Side-chain substitutions in a minibinder against a Cse2 family protein

The starting design was a 73-residue minibinder that lay with two helices against a mostly helical surface of its target, a Cse2 family CRISPR-associated protein from Tetrasphaera, or possibly one domain of it. All structures were computed, and every change in binding described here is a prediction rather than a measurement.

Target sequence: MAETTTATVEQQVGELVTTRVLALQTAAKSDHPGLSSRARADLAQLRQLNPGDSTTDVRSWQLTLSSVPPELQGRGDTPGVAERAIHSALVLYATHAQSAKGAVHVSGVRLGRAVRDFADRQKPEDPTEAAIVARFHSCAQAATYGQLIRHLRGLVTLLRSEQIPLDYGLLAQDLYRAQQTDGLRSVRLRWGRSFHSIKQTETPESENTDVR

Starting binder sequence: NEIKELIKEVRELIDTTVESIYKMEEIQKRMKELGAPKAAQDKAYEIYLKLFKILIKLQNILQKLKEELEKQQ

Predicted structure:
Amino acid sequence: MAETTTATVEQQVGELVTTRVLALQTAAKSDHPGLSSRARADLAQLRQLNPGDSTTDVRSWQLTLSSVPPELQGRGDTPGVAERAIHSALVLYATHAQSAKGAVHVSGVRLGRAVRDFADRQKPEDPTEAAIVARFHSCAQAATYGQLIRHLRGLVTLLRSEQIPLDYGLLAQDLYRAQQTDGLRSVRLRWGRSFHSIKQTETPESENTDVR
Amino acid sequence: NEIKELIKEVRELIDTTVESIYKMEEIQKRMKELGAPKAAQDKAYEIYLKLFKILIKLQNILQKLKEELEKQQ
């Protein structure tokens, strides 16, 4: 229990997801055929899971939650808040990674930033720009975790179509927080700020990207 | 080309690190199934996170080598 006494549960969730997605991403690109074949098979199985529900498929526990340490586990037959966030993030990552040509997880790319990057790539009057912005607003207005995950799945599919990456560790932290009392409101604010992110709220020199 | 060879060697090290991460995932799963002491499970998780930190550092080295190769081309 007294592991890293400064790491919160939210931070531990983010670190675990980052570890898992970097391992999958790196292995899938490996020149070692055993590693790349295993990673691609794992990603294919992850894509078949329901990102909002980890309780109905035995493979969910084996693929997403089997390495979760005791302090992040829920009790009984119901997954805990941390476990649900980990599961959702890994399944969404696998959905995003389908047929990807470049990196899908990139440190520091918050959801709002990713949506803005997508929108900036579209031609004026392209209905695809309106579609991603509408989907992003639906995420911000979601009333339940399940609604949020359904909208995120659609949003991730759009990001995939333009090869726009996302920080899945930060997303997992947001998903953990979204499940807490008033946490979804806090997450909406964070996402709105990064979508509307204007030069006065983020200084470029603070964007050291080697490690998050 | 020396930089291309270094890139290849770093990629091999990354592959080894990813393989170790997969092995630690299996070890953690097995420890949970066998009801291993909490202290042992906590140590396994600590090592798992340390492997991740190594992976990040290796990826940073790889990126710097790729940038150096780009300058030479």

Binder helix 1 ran from target S30 and L35, past A27 and R20, to the loop around S66. On helix 2, binder Y48, F52, L55 and I56 covered the target's T18, T19 and L22, while Y45 rested on target P69. Each candidate carried two substitutions in the binder and was compared with the baseline, the best design up to that point.

The first candidate combined D15I and E19L on helix 1. D15 had hydrogen-bonded to target S30 and packed on L35, which E19 only grazed. For binding the target, the pair was predicted to be detrimental. The complex could not be modelled with confidence, so the new contacts were unknown. Isoleucine cannot form the side-chain bond to S30, which may have contributed.

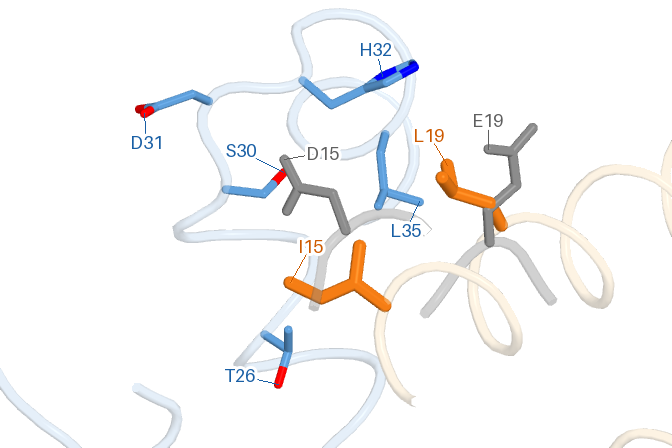
D15I and E19L near target S30 and L35, with old side chains in gray, new ones in orange and target residues in blue. Only one of the repeated predictions is pictured each time, with dashes for its possible hydrogen bonds; the text counts only contacts that most of the models share.

Next came I14E on helix 1 and L49F on helix 2. I14 had brushed target T26, and L49 had brushed E15 and T19. The computed verdict was destabilizing for binding. No reliable pose emerged, and such marginal starting contacts did not explain the loss.

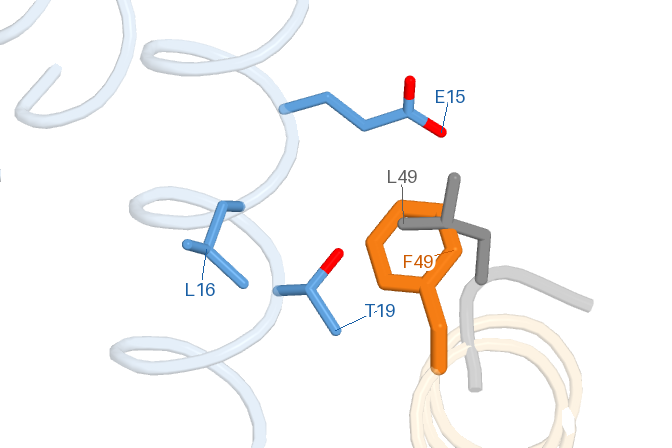
L49F beside target E15, L16 and T19.

D15H again replaced the partner of target S30, this time with Q41I, at a helix 2 residue just within reach of target P70. The prediction was a probable impairment, and the binder's placement was uncertain. Histidine can hydrogen-bond, but its neutral ring may be a poor stand-in for a short carboxylate.

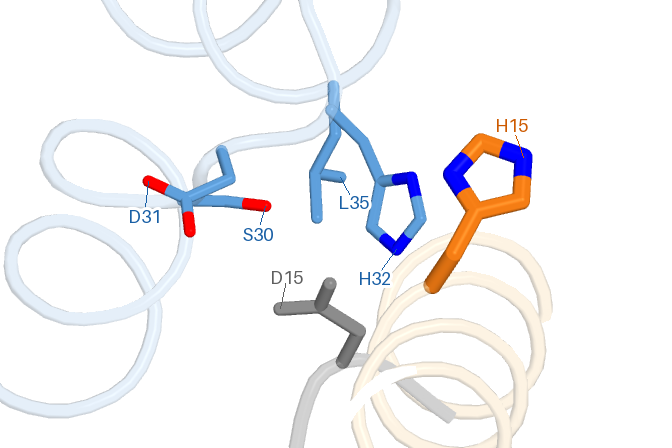
D15H near target S30, D31, H32 and L35.

D15E lengthened that same acid, while Y22G removed a helix 1 ring that had packed on target A27, L35 and R38. Together they were predicted to harm binding, again without a dependable pose. Glycine offers no side chain for packing and tends to weaken helices, so it was a plausible cause, although D15E was not tested alone.

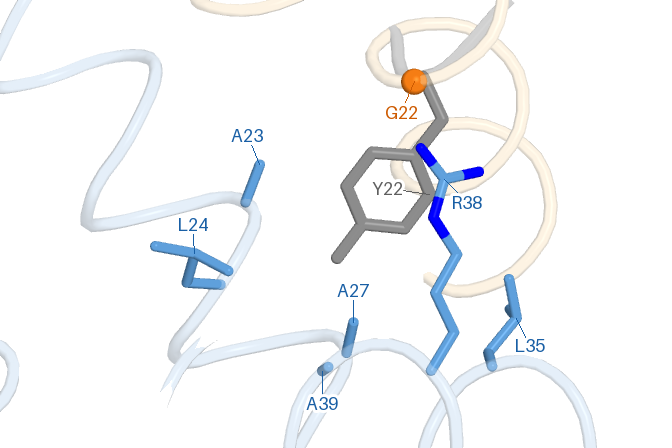
Y22G near target A27, L35 and R38, with the variant laid onto the earlier design's pose.

Y22W enlarged that ring instead, and Y45F removed the hydroxyl from the helix 2 tyrosine resting on target P69. This candidate was computed to be strongly stabilizing for binding and became the baseline. W22 kept the tyrosine's partners and also reached target A39, while F45 added target L16 to its contact with P69. Both changes probably improved the coverage of nonpolar surface, though their shares could not be separated.

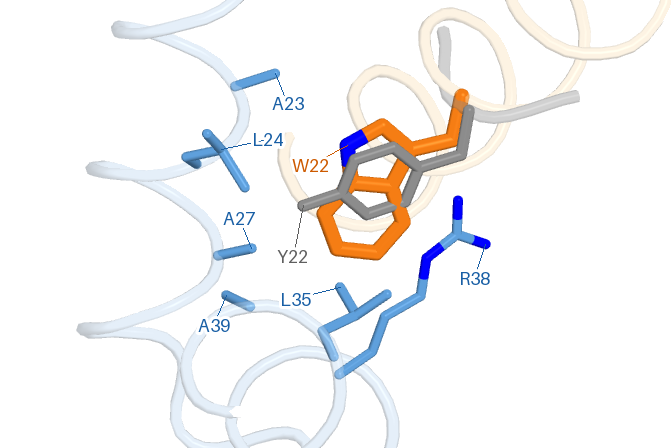
Y22W among target A23, L24, A27, L35, R38 and A39.

L55G and I56L altered neighbors on helix 2. L55 had packed on target L22, and in the new baseline I56 lay against T209, near the end of the target chain. Modelling indicated a large impairment. The binder shifted, G55 made no lasting contact, and L56 settled on target E15 and T19. Binder W22, Q28 and K32 lost their contacts with target A39, S67 and L65, respectively. Removing the leucine at 55 may have unseated the helix and disturbed the wider interface.

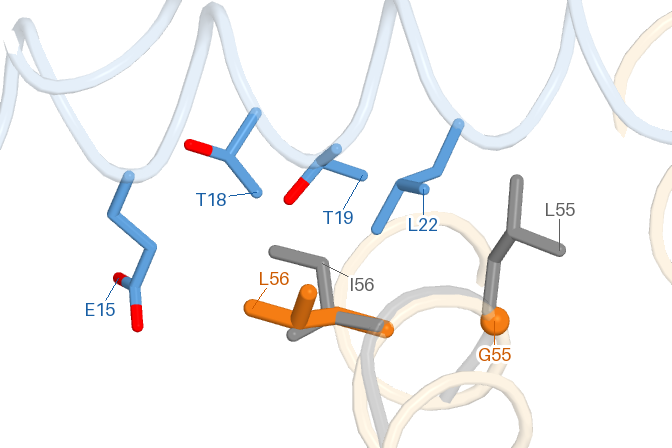
I56L and L55G near target E15, T18, T19 and L22, with the old binder laid onto the new pose.

R11H and Q28L both fell on helix 1, where R11 had no regular partner and Q28 packed on target S67. Their predicted effect on binding was unfavorable. H11 remained unengaged, L28 still met S67, and binder I56 gained target L22. These contacts gave no clear reason for the decline.

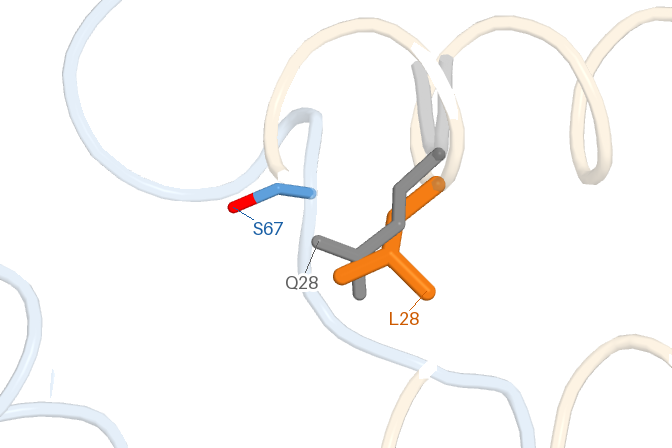
Q28L beside target S67.

F45V shrank the ring covering target L16 and P69, and E46Y changed its neighbor, which had no consistent target contact. The pair was computed to be strongly destabilizing. V45 kept P69 but lost L16, and Y46 found no partner. Binder Y48 picked up L16, while binder K38 lost target P70. Valine was probably too short to span the patch that phenylalanine had filled.

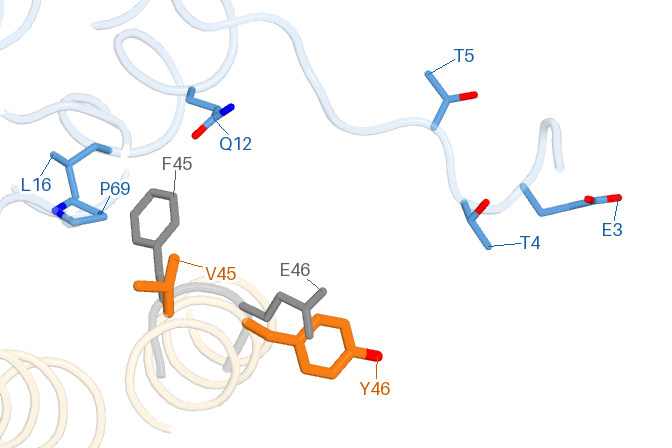
F45V and E46Y with target E3, T4, T5, Q12, L16 and P69.

D42M and Y48E were made on helix 2. Binder D42 had sat close to the like-charged target E71, and Y48 had packed on target T19. The prediction was a probable improvement, and both were carried into the baseline. M42 packed on target P69, P70 and E71, E48 kept T19 and formed a salt bridge with target R20, and binder I56 gained target L22. Relief of repulsion, added packing and the new charge pair could each have helped.

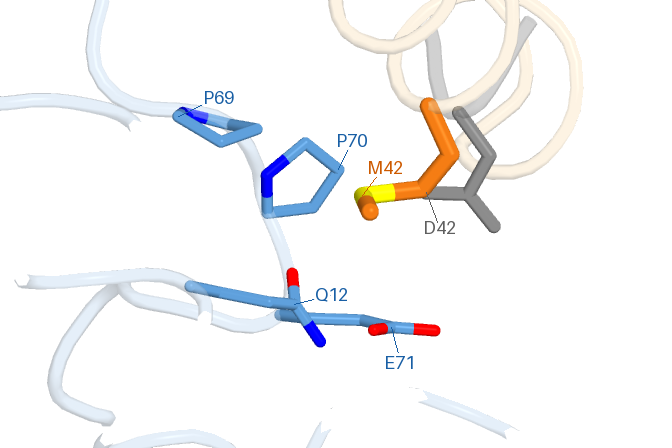
D42M beside target Q12, P69, P70 and E71.

V18I and Q59N changed residues on opposite helices that shared target T26, V18 by packing and Q59 by a hydrogen bond. Binding was predicted to suffer. I18 extended its packing to target A27, but N59 only skimmed L22 and T26. The shorter amide apparently could not make the bond, and the added packing did not compensate.

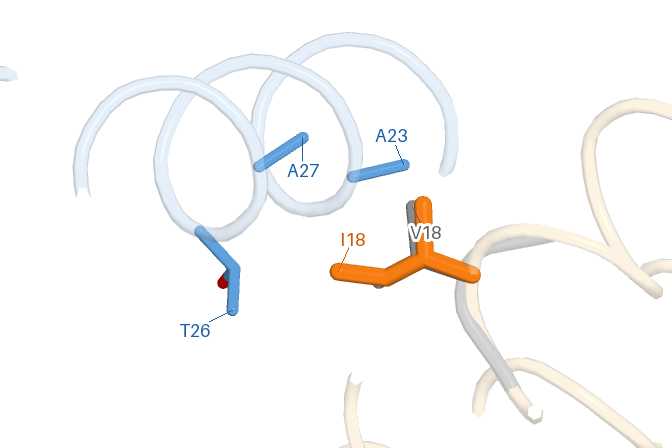
V18I beside target A23, T26 and A27.

E25M and Q28E moved an acid one turn along helix 1. E25 had packed on target R20 and formed a salt bridge with it, while Q28 now only brushed R20, S67 and P69. The computed verdict was neutral for binding, and the baseline stood. M25 kept the packing and E28 took over the salt bridge, while binder V18 and I21 gained target A23 and T19. The charge pair seemed able to come from either position.

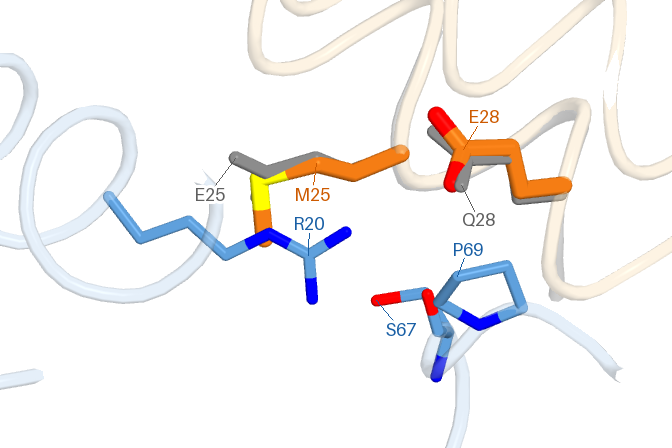
E25M and Q28E near target R20, S67 and P69.

I14L changed a residue at the fringe of target T26, and E25D shortened the acid paired with target R20. The models pointed to an impairment. L14 stayed marginal, and D25 retained both packing and salt bridge. Binder R11 gained a hydrogen bond to the backbone of target K29, while binder I56 lost target L22. The local contacts did not account for the result.

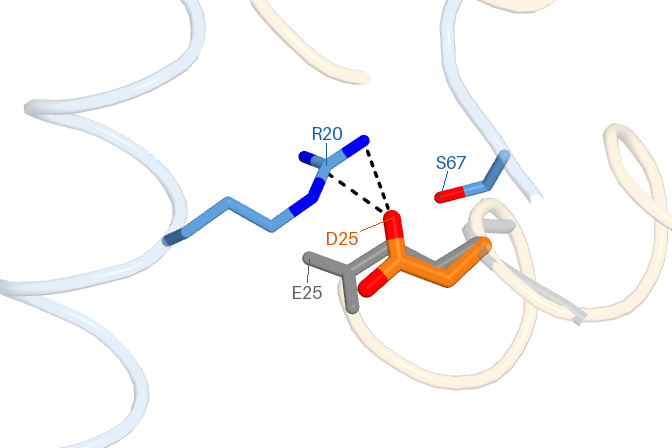
E25D near target R20 and S67.

E25S and Q28F revisited the partner of target R20 and its loosely engaged neighbor. The predicted effect on binding was strongly detrimental. S25 only grazed target R20 and S67, while F28 packed along the target loop from S67 to P70. The hydrogen bond from binder K32 moved from the backbone of target L65 to that of S66. Unlike E25M with Q28E, this pair left no acid at either position, which probably outweighed the new packing.

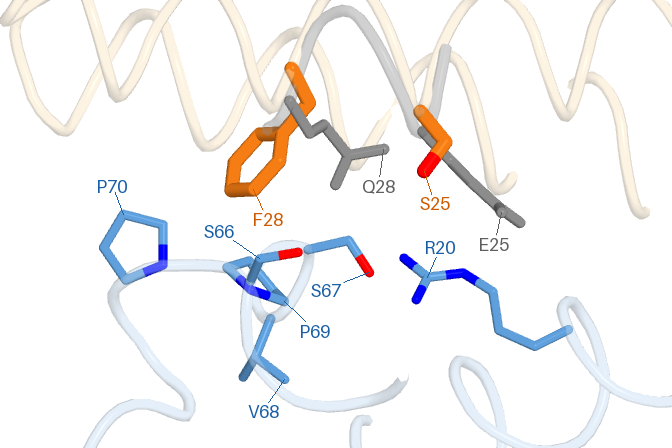
Q28F and E25S near target R20 and the loop from S66 to P70.

E46R and I61L replaced helix 2 residues with no persistent target contacts. They were computed to be neutral and were not retained. Neither new side chain engaged the target, although binder V18 gained target A23. Even a charge reversal appeared tolerable outside the interface.

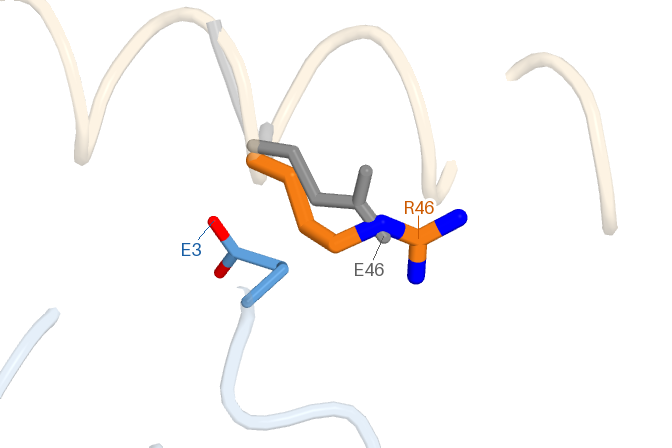
E46R with target E3.

D15T and V18L replaced the helix 1 residues that bonded to target S30 and packed on T26, respectively. The prediction was a large impairment. T15 packed on target H32 and L35 without the S30 bond, and L18 spread over target A23, T26, A27 and L35. Binder E19 lost target L35, and I56 lost L22. The missing bond and extra bulk at 18 were both plausible causes, in keeping with earlier candidates at these positions.

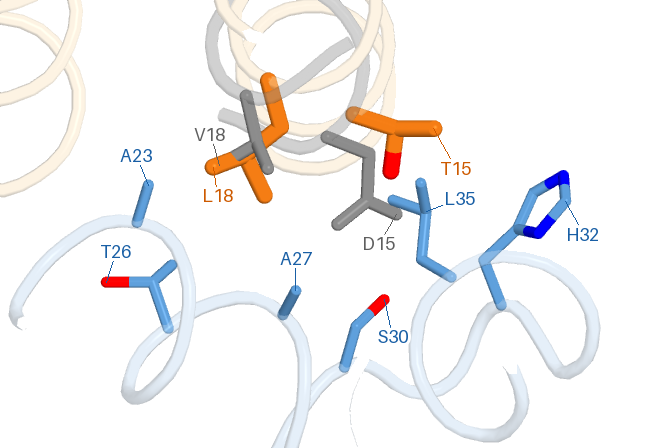
V18L and D15T near target A23, T26, A27, S30, H32 and L35.

K29N changed a helix 1 residue resting on target S66, and E48T removed the helix 2 acid that contacted target T19 and R20. Predicted binding was essentially unchanged, so the baseline remained. N29 kept S66, while T48 lost the salt bridge and scarcely reached T19. Binder E25, Q28 and K32 gained contacts at target S66 and S67, but packing was lost between binder W22, E25 and I56 and target A39, R20 and L22, respectively. The bridge from 48 thus seemed dispensable, or was offset by the loop contacts.

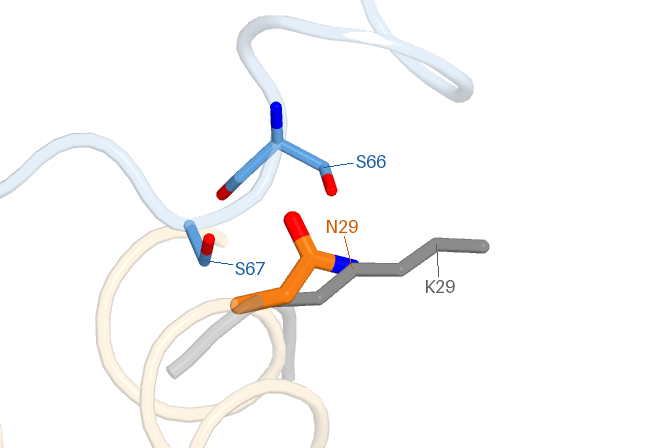
K29N beside target S66 and S67.

K32R and L49I were conservative changes. K32, on helix 1, had hydrogen-bonded to the backbone of target L65, and L49 had packed on target E15. The computed verdict was neutral, and neither was kept. R32 preserved the bond, added another to target Q73 and packed on W61 and Q73, while I49 still met E15. The extra contacts brought no evident benefit.

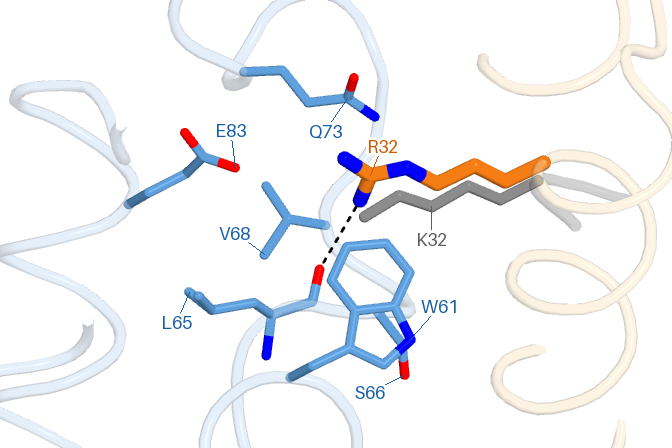
K32R near target W61, L65, S66, V68, Q73 and E83.

W22R replaced the ring on target A27, L35, R38 and A39, and M42L replaced the methionine on target P69, P70 and E71. Modelling indicated a severe impairment. R22 formed a salt bridge with target D42, but gave up the ring's packing and approached the like-charged target R38. L42 kept only E71. Binder V18 gained target A27, and K32 lost its bond to L65. Lost packing at both sites, together with repulsion, was the likely explanation.

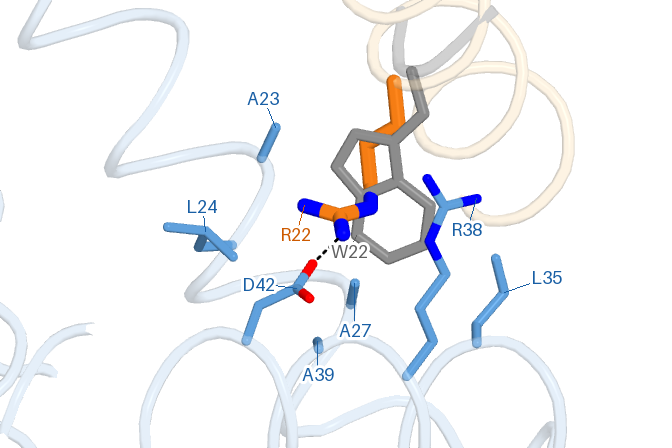
W22R near target A27, L35, R38, A39 and D42.

The best design overall carried Y22W, D42M, Y45F and Y48E. It was predicted to bind far better than the starting design, with a confidently modelled interface.

Final binder sequence: NEIKELIKEVRELIDTTVESIWKMEEIQKRMKELGAPKAAQMKAFEIELKLFKILIKLQNILQKLKEELEKQQ

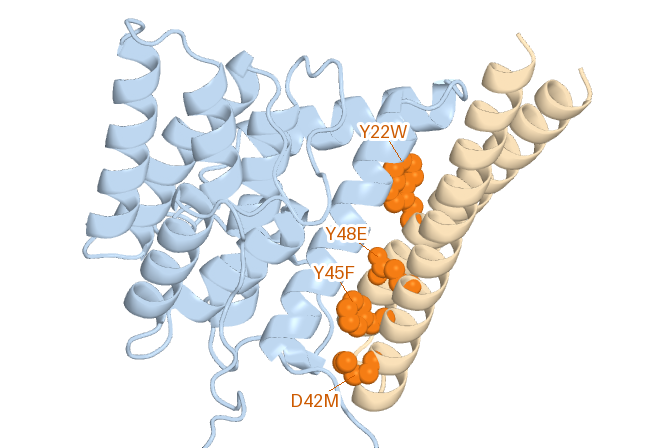
The final complex, with the target in pale blue, the binder in pale orange and side chains that differ from the start as orange spheres.

Because substitutions came in pairs, preferences at single positions remained inferences. The predictions favored a large aromatic at binder position 22, against target A27, L35, R38 and A39, and phenylalanine at 45, across target L16 and P69. They favored methionine at 42, along target P69 to E71, and nonpolar binder F52, L55 and I56 facing the target helix that bears L22. Among polar contacts, they supported keeping binder D15 at target S30, Q59 at target T26, and a glutamate at 25 or 28 for target R20. An acid at 48 appeared optional, and lysine or arginine at 32 could bond to the target backbone.

The predictions disfavored glycine at packing positions, arginine facing target R38, an acid beside target E71, and a smaller side chain at 45. They also disfavored candidates with larger hydrophobic residues at 18 or 28, where added bulk did not translate into stronger predicted binding.